The binder covers a mostly helical surface of a STAS domain-containing protein from Streptomycetaceae. The target's L63, L67, V95 and L101 offer hydrophobic side chains there, alongside polar S60, S61, N64 and T96 and charged R70 and E100. Its loops contribute L25 and A97.

Target sequence: MAGLTVTRGSMPQGPVLFLDGEVDLYSVPALADALEDVVDLCPPGAPVTVDMAQVEFCDSSGLNALLQARARATRRSVAVHVARPSPQVARLLDVTATAELLLPPSPGAD

The starting design is a 69-residue minibinder that meets this surface mainly through its third helix, with help from the first helix and the loop that follows it.

Starting sequence: SINYEVLDPEQLDEAEARINRVYERLGKPPLTEEIAAARESLSLADRRQHMEALANIAQTLEEEYDARQ

Predicted complex (target, then binder):
């Protein structure tokens, strides 16, 4: 039984991956593969959005997978951002000090 | 490079200390409670994977902030 469903879509700004379920050690391979495929097809300058509105749980292994995908994408001039983190995911990003790397910049903070 | 799959508990304690020193250098609170909870609630194999993930996260942060220099 799969703990994570990854659905590919698009938005005007670029491709989107919609995640539904749990992002943990067991689902990391599916997430990493999906991110690699999307980033490899993405032209430079276009962001990839990882929509996490339906992600109930993410642990350190899941967070690391997101960061590794972001690092790989950066070498190709592709940005990777998380959208709509749940309260649990938002807390993980805060505790680990990684929100600045994965969340898009706040428009009011500039 | 560290092979986390074979670390014993003492080596995991050393990895914990290294991770927290990275956070301290970056002016961030240490991950002490997160790491301690993993020690108490996870199997040794799960602790190894958790620690490796945290170490990679810390390395990513360090590289990002060094690049800003």
């Amino acid at each position: 039984m799969a703990g994570l469903t990854v659905t590919r879509g698009s938005m005007p700004q670029g491709p989107v991956l919609f995640l539904d379920g749990e992002v943990d050690l067991y689902s990391v391979p599916a997430l990493a593969d999906a991110l690699e495929d999307v980033v490899d097809l993405c032209p430079p300058g276009a962001p990839v959005t990882v929509d996490m509105a339906q992600v109930e749980f993410c642990d350190s292994s899941g967070l690391n997978a997101l960061l590794q995908a972001r690092a790989r994408a950066t070498r190709r001039s592709v940005a990777v951002h998380v959208a709509r983190p749940s309260p649990q995911v938002a807390r993980l990003l805060d505790v680990t000090a990684t929100a600045e790397l994965l969340l898009p910049p706040s428009p009011g903070a500039d | 490079s560290i092979n986390y799959e074979v670390l014993d508990p003492e080596q995991l304690d050393e990895a914990e200390a290294r991770i927290n020193r990275v956070y301290e250098r970056l002016g961030k609170p240490p991950l002490t409670e997160e790491i301690a909870a993993a020690r108490e609630s996870l199997s040794l194999a799960d602790r190894r994977q958790h620690m490796e993930a945290l170490a990679n996260i810390a390395q990513t942060l360090e590289e990002e902030y060094d690049a800003r220099q």

All structures here are computed, and each change in binding reflects a model's assessment of the interface, not a measurement. Every round makes replacements in the binder and compares the result with the current lead, initially the starting design.

## Round 1: I57 and T60

In the third helix, I57 rests against target S60, L63, N64 and L67, while T60 grazes target L67, Q68 and L101. What do I57→L and T60→L do?

Prediction: The pair is expected to weaken binding sharply, and the binder has no reliable placement. Leucine is as hydrophobic as isoleucine but branches differently, so shape may matter, though either replacement could be responsible.

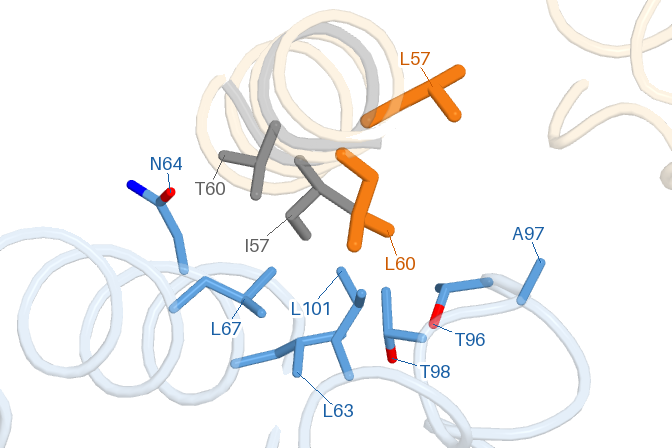
I57→L and T60→L, laid onto the earlier pose near target L63, L67 and L101, with old side chains gray, new ones orange and target residues blue. Throughout, dashed lines are the polar contacts of just the one model drawn; the text counts only contacts that most of the models share.

## Round 2: N56 and E64

On the same helix, N56 brushes target N64 and Q68. E64 forms a salt bridge with target R70 and touches L101. How does the design fare with N56→Q and E64→Q?

Prediction: These replacements are predicted to be very harmful, leaving the pose uncertain. Glutamine lacks glutamate's charge, so losing the salt bridge is a plausible cause.

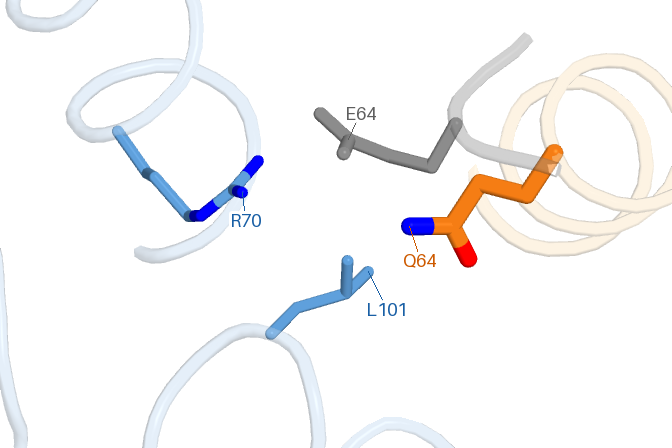
E64→Q beside target R70 and L101.

## Round 3: N56 and I57

N56 lies at the fringe of the interface, and I57 sits against target L63 and L67. What happens with N56→S and I57→L?

Prediction: The complex is predicted to be greatly destabilized, with no dependable arrangement. Sharing I57→L with round 1 casts suspicion on the leucine, but both changes at position 56 have also come in losing pairs.

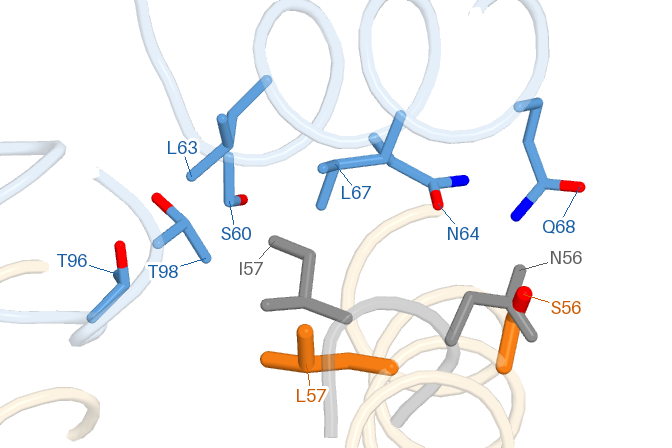
I57→L and N56→S, laid onto the earlier pose near target L63, N64, L67 and Q68.

## Round 4: V6 and Q49

Loop residue V6 has no consistent contact with the target, while Q49, in the third helix, leans on target L25. What is the effect of V6→N and Q49→R?

Prediction: Together they are predicted to strengthen binding, and both enter the current lead. R49 still touches L25, and N6 makes no lasting contact. Arginine's long carbon chain may suit the leucine, but the contacts do not settle which replacement helps.

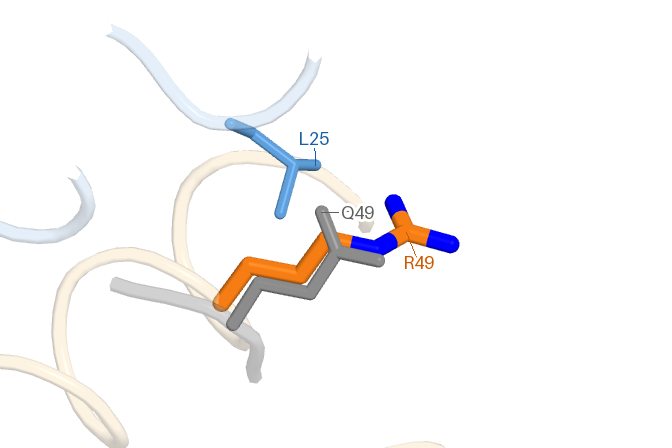
Q49→R next to target L25.

## Round 5: Y23 and K28

Y23, in the first helix, lies against target T96 and hydrogen bonds to its backbone. Loop residue K28 touches target A97. What follows from Y23→H and K28→E?

Prediction: A strongly deleterious effect is predicted, and the model cannot place the binder with confidence. Histidine may be too short for tyrosine's hydrogen bond, and glutamate could be repelled by target E100.

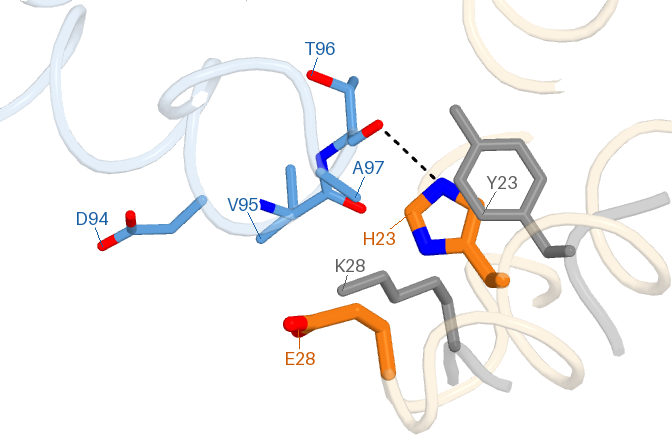
Y23→H and K28→E near target D94, V95, T96 and A97.

## Round 6: R49 and L61

R49 contacts target L25, and farther along the third helix L61 nestles against target A97, T98 and L101. How do R49→I and L61→Y compare?

Prediction: Binding is predicted to weaken greatly, and no clear pose emerges. Tyrosine may crowd leucine's space, or the shorter isoleucine may fit L25 poorly.

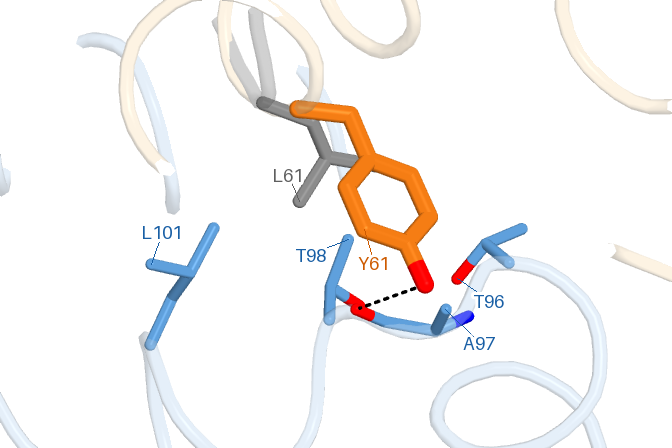
L61→Y beside target T96, A97, T98 and L101.

## Round 7: I57 and L61

These residues lie one helical turn apart, with I57 on target L63 and L67 and L61 on target A97 and L101. What comes of I57→D and L61→V?

Prediction: The pair is expected to destabilize the complex severely, leaving its geometry unresolved. Aspartate would put a charge against leucines, and valine shortens the neighboring hydrophobic side chain; either could be costly.

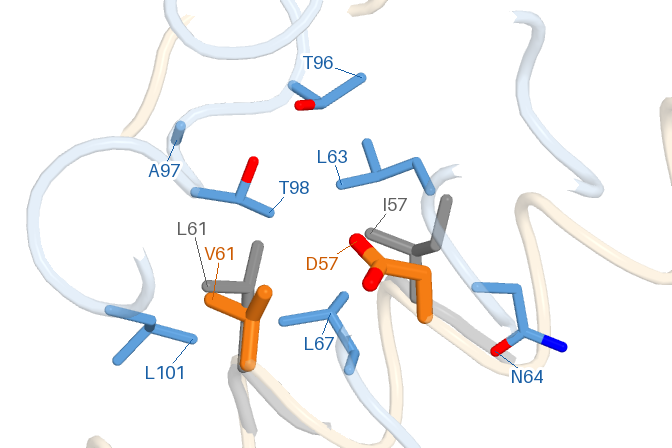
I57→D and L61→V, laid onto the earlier pose near target L63, L67, A97 and L101.

## Round 8: E34 and T60

E34, in the second helix, lightly touches target L92 and V95, and T60 skims target Q68 and L101. What do E34→I and T60→E bring?

Prediction: They are predicted to be highly harmful, and the binder's position becomes uncertain. Such faint original contacts do little to explain so large a loss.

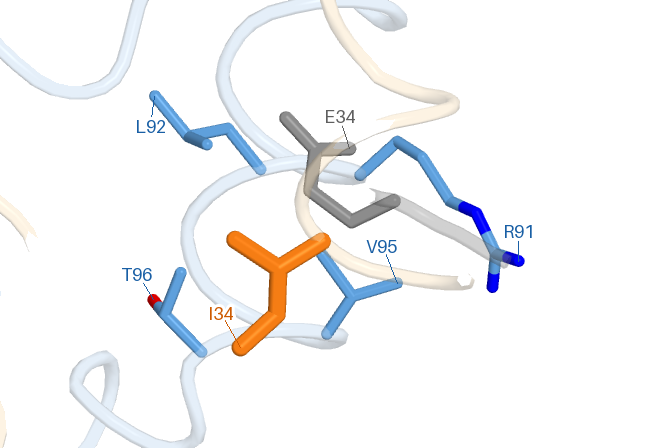
E34→I near target R91, L92, V95 and T96.

## Round 9: K28 and H50

K28 rests on target A97. H50, in the third helix, hydrogen bonds with target S60, including through the backbone. What is the result of K28→I and H50→Q?

Prediction: The model predicts much weaker binding and offers no trustworthy pose. Glutamine can form hydrogen bonds, but perhaps not with histidine's geometry. Isoleucine might also constrain the loop.

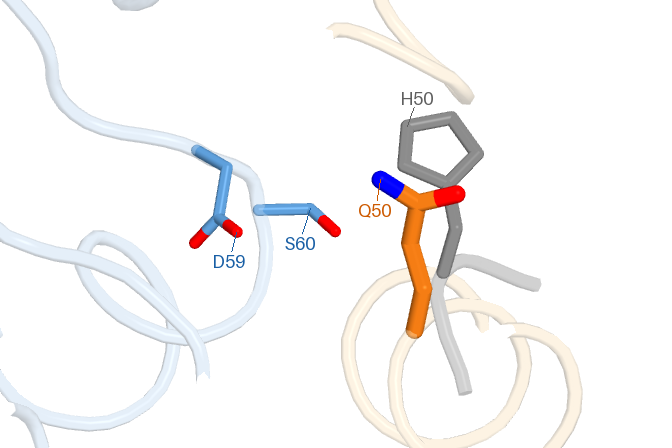
H50→Q beside target D59 and S60.

## Round 10: H50 and L61

H50 bonds to target S60, while L61 covers target A97, T98 and L101. How does the binder respond to H50→N and L61→A?

Prediction: The combination is predicted to be strongly deleterious, and the binder adopts a different pose. N50 now grazes target R70 and L101, and A61 grazes target S60. Shrinking both side chains may remove the anchors that set the helix's orientation.

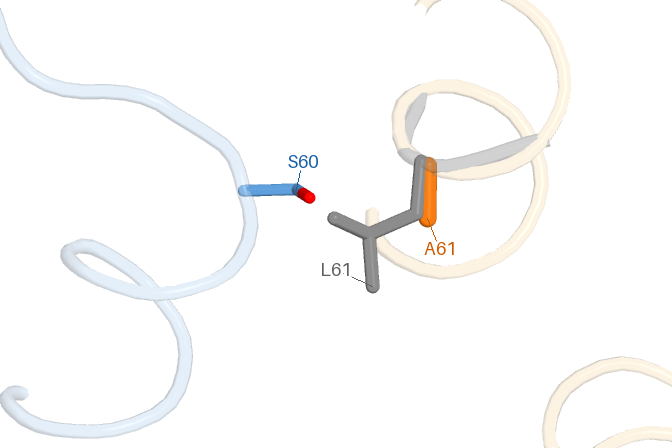
L61→A near target S60, with the old binder laid onto the new pose.

## Round 11: K28 and I57

K28 meets target A97, and I57 meets target S60, L63, N64 and L67. Where do K28→R and I57→M leave the design?

Prediction: A large weakening of binding is predicted, with no settled placement. Charge and hydrophobicity are preserved, which points to shape: flexible methionine may substitute poorly for isoleucine, though arginine could contribute.

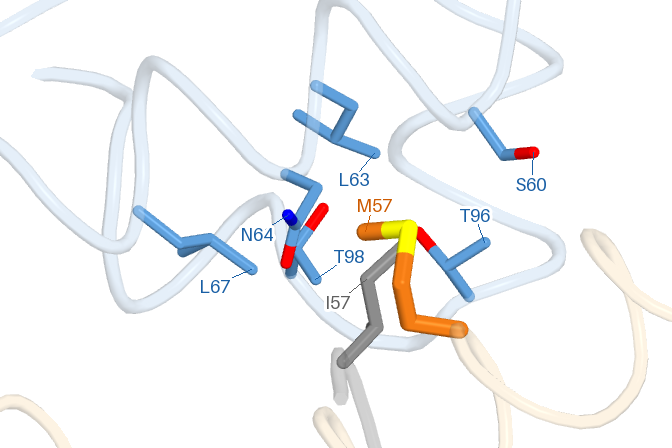
I57→M among target S60, L63, N64 and L67.

## Round 12: A53 and Y65

In the third helix, A53 touches target S60. Y65, bonded to target E100 in the starting design, has no consistent contact in the current lead. What do A53→D and Y65→H change?

Prediction: The pair is predicted to stabilize the complex, and both replacements are carried forward. D53 sits against target S60 and S61, hydrogen bonding to both and to the S61 backbone. H65 makes no regular contact, and binder L54 and I57 no longer touch S60. A carboxylate accepts hydrogen bonds well, so D53 is the likelier contributor, though it is not tested alone.

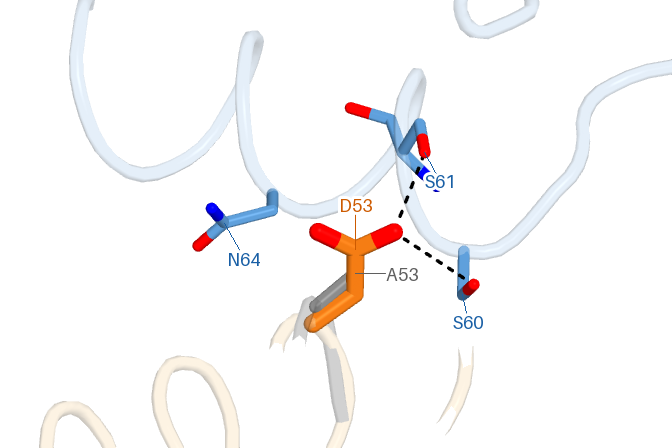
A53→D beside target S60, S61 and N64.

## Round 13: K28 and H50

K28 still lies on target A97, while H50 now only brushes target S60. What happens with K28→P and H50→R?

Prediction: These are predicted to be very harmful. P28 keeps the A97 contact, R50 grazes S60 and binder L31 gains contact with target T96, but D53 loses its hydrogen bond to S60. Bulky arginine may disturb that polar site, or proline may reshape the loop.

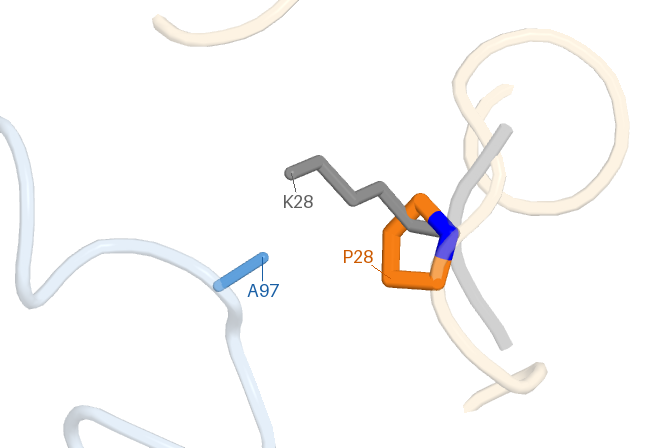
K28→P next to target A97.

## Round 14: I57 and L61

I57 contacts target L63, N64 and L67, and L61 contacts target A97, T98 and L101. What is the effect of I57→L and L61→F?

Prediction: The complex is expected to be far less stable, and the binder finds no convincing position. Both side chains remain hydrophobic, again suggesting that fit matters as well as oiliness.

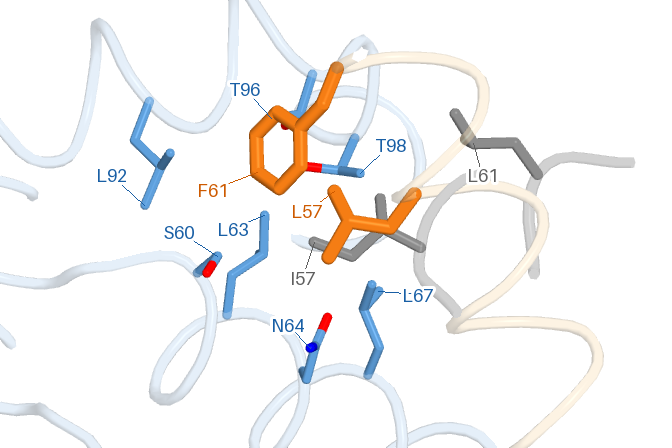
I57→L and L61→F near target L63, L67, L92 and T98.

## Round 15: K28 and Q59

K28 touches target A97, whereas Q59, in the third helix, has no persistent contact. How do K28→L and Q59→R fare?

Prediction: They are predicted to be neutral, and the current lead stays. L28 keeps the A97 contact, and R59 gains none. Leucine can apparently stand in for lysine's carbon chain.

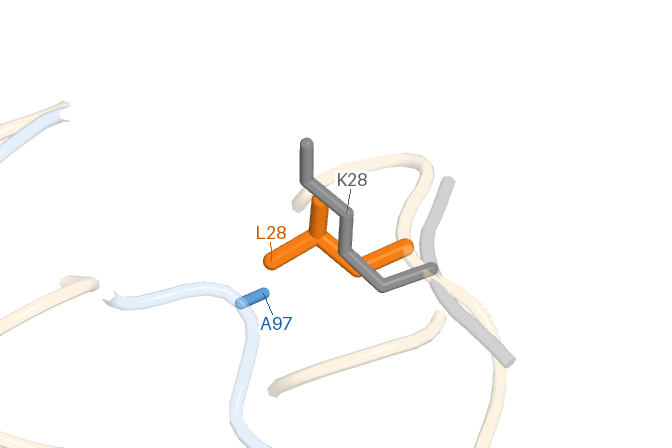
K28→L beside target A97.

## Round 16: E34 and I57

E34 now rests on target V95, and I57 remains on target L63, N64 and L67. What follows from E34→I and I57→N?

Prediction: A severely deleterious effect is predicted, with the pose left in doubt. Polar asparagine probably suits the target's leucines poorly, but E34→I also appears in the losing pair of round 8.

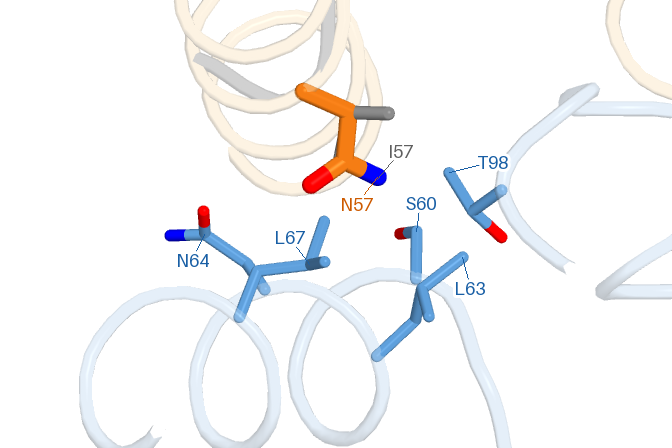
I57→N, laid onto the earlier pose near target L63, N64 and L67.

## Round 17: L26 and R47

Neither L26 in the first helix nor R47 in the third contacts the target consistently. What do L26→V and R47→F do?

Prediction: The pair is predicted to be beneficial and joins the current lead. Neither new residue makes a lasting contact, so the interface offers no explanation; an effect on the binder's own fold is possible.

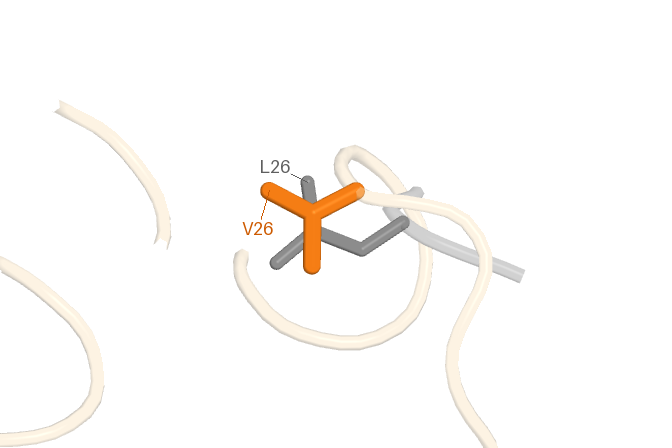
L26→V, with no target residue close enough to be drawn.

## Round 18: D53 and L61

D53 hydrogen bonds to target S60 and S61, and L61 lies against target A97, T98 and L101. What comes of D53→N and L61→H?

Prediction: The combination is predicted to be harmless but no better, so it is not kept. N53 retains bonds to both serines, though not to the S61 backbone. H61 touches A97 and T98, loses L101 and bonds to the backbone of target T96. That bond may offset the losses, an option the phenylalanine, valine and alanine side chains lack; tyrosine may be too long to use it.

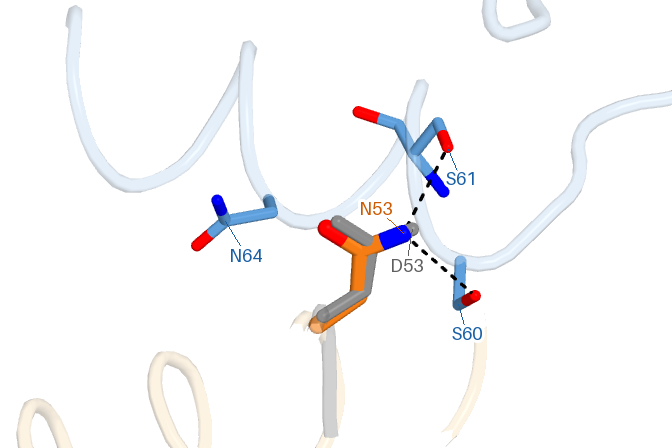
D53→N beside target S60, S61 and N64.

## Round 19: Q11 and K28

Q11, in the first helix, has no regular target contact. K28 touches target A97 and now forms a salt bridge with target E100. What is the result of Q11→E and K28→L?

Prediction: Binding is expected to stay about the same, and the current lead is retained. E11 makes no lasting contact, while L28 keeps A97 and gives up the salt bridge, which therefore seems dispensable.

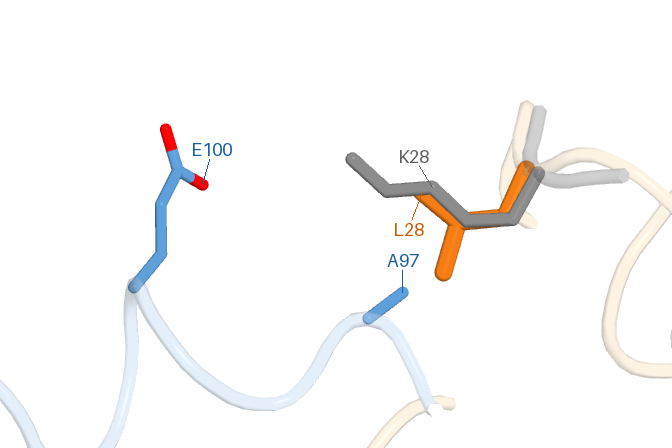
K28→L near target A97 and E100.

## The resulting design

The best design carries V6→N, Q49→R, A53→D, Y65→H, L26→V and R47→F. It is predicted to bind far better than the starting design, with a confidently modelled interface.

Final sequence: SINYENLDPEQLDEAEARINRVYERVGKPPLTEEIAAARESLSLADFRRHMEDLANIAQTLEEEHDARQ

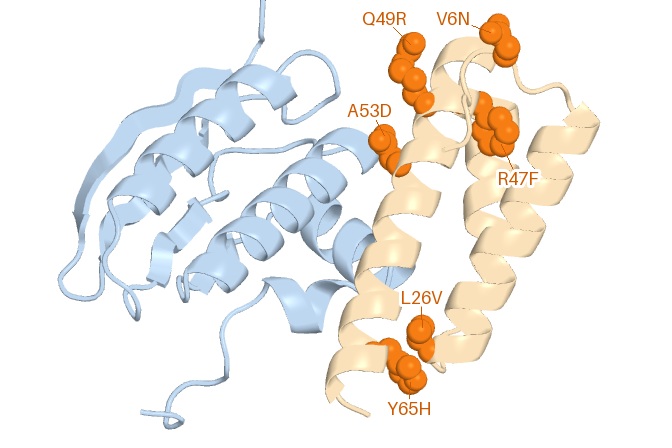
The whole final complex, with the target pale blue, the binder pale orange and side chains that differ from the start as orange spheres.

## What this target wants

The predictions favor a helix that presents isoleucine at binder position 57 to target L63, N64 and L67; every variant replacing it, even with leucine or methionine, fares much worse. Position 61 favors leucine against target A97, T98 and L101. Histidine is tolerated there alongside N53, while variants with smaller residues or larger rings do poorly.

At the target's serines, the predictions favor a short hydrogen-bonding side chain at binder position 53, aspartate or asparagine, with H50 nearby. They also favor keeping binder Y23 on target T96, E64 opposite target R70, and R49 on target L25. Position 28 accepts lysine or leucine against target A97, whereas variants with glutamate, isoleucine, arginine or proline all lose ground.

The modelled results also discourage isoleucine at binder position 34 and the changes tried at 56 and 60. Because every replacement comes in a pair, these preferences for individual positions remain inferences.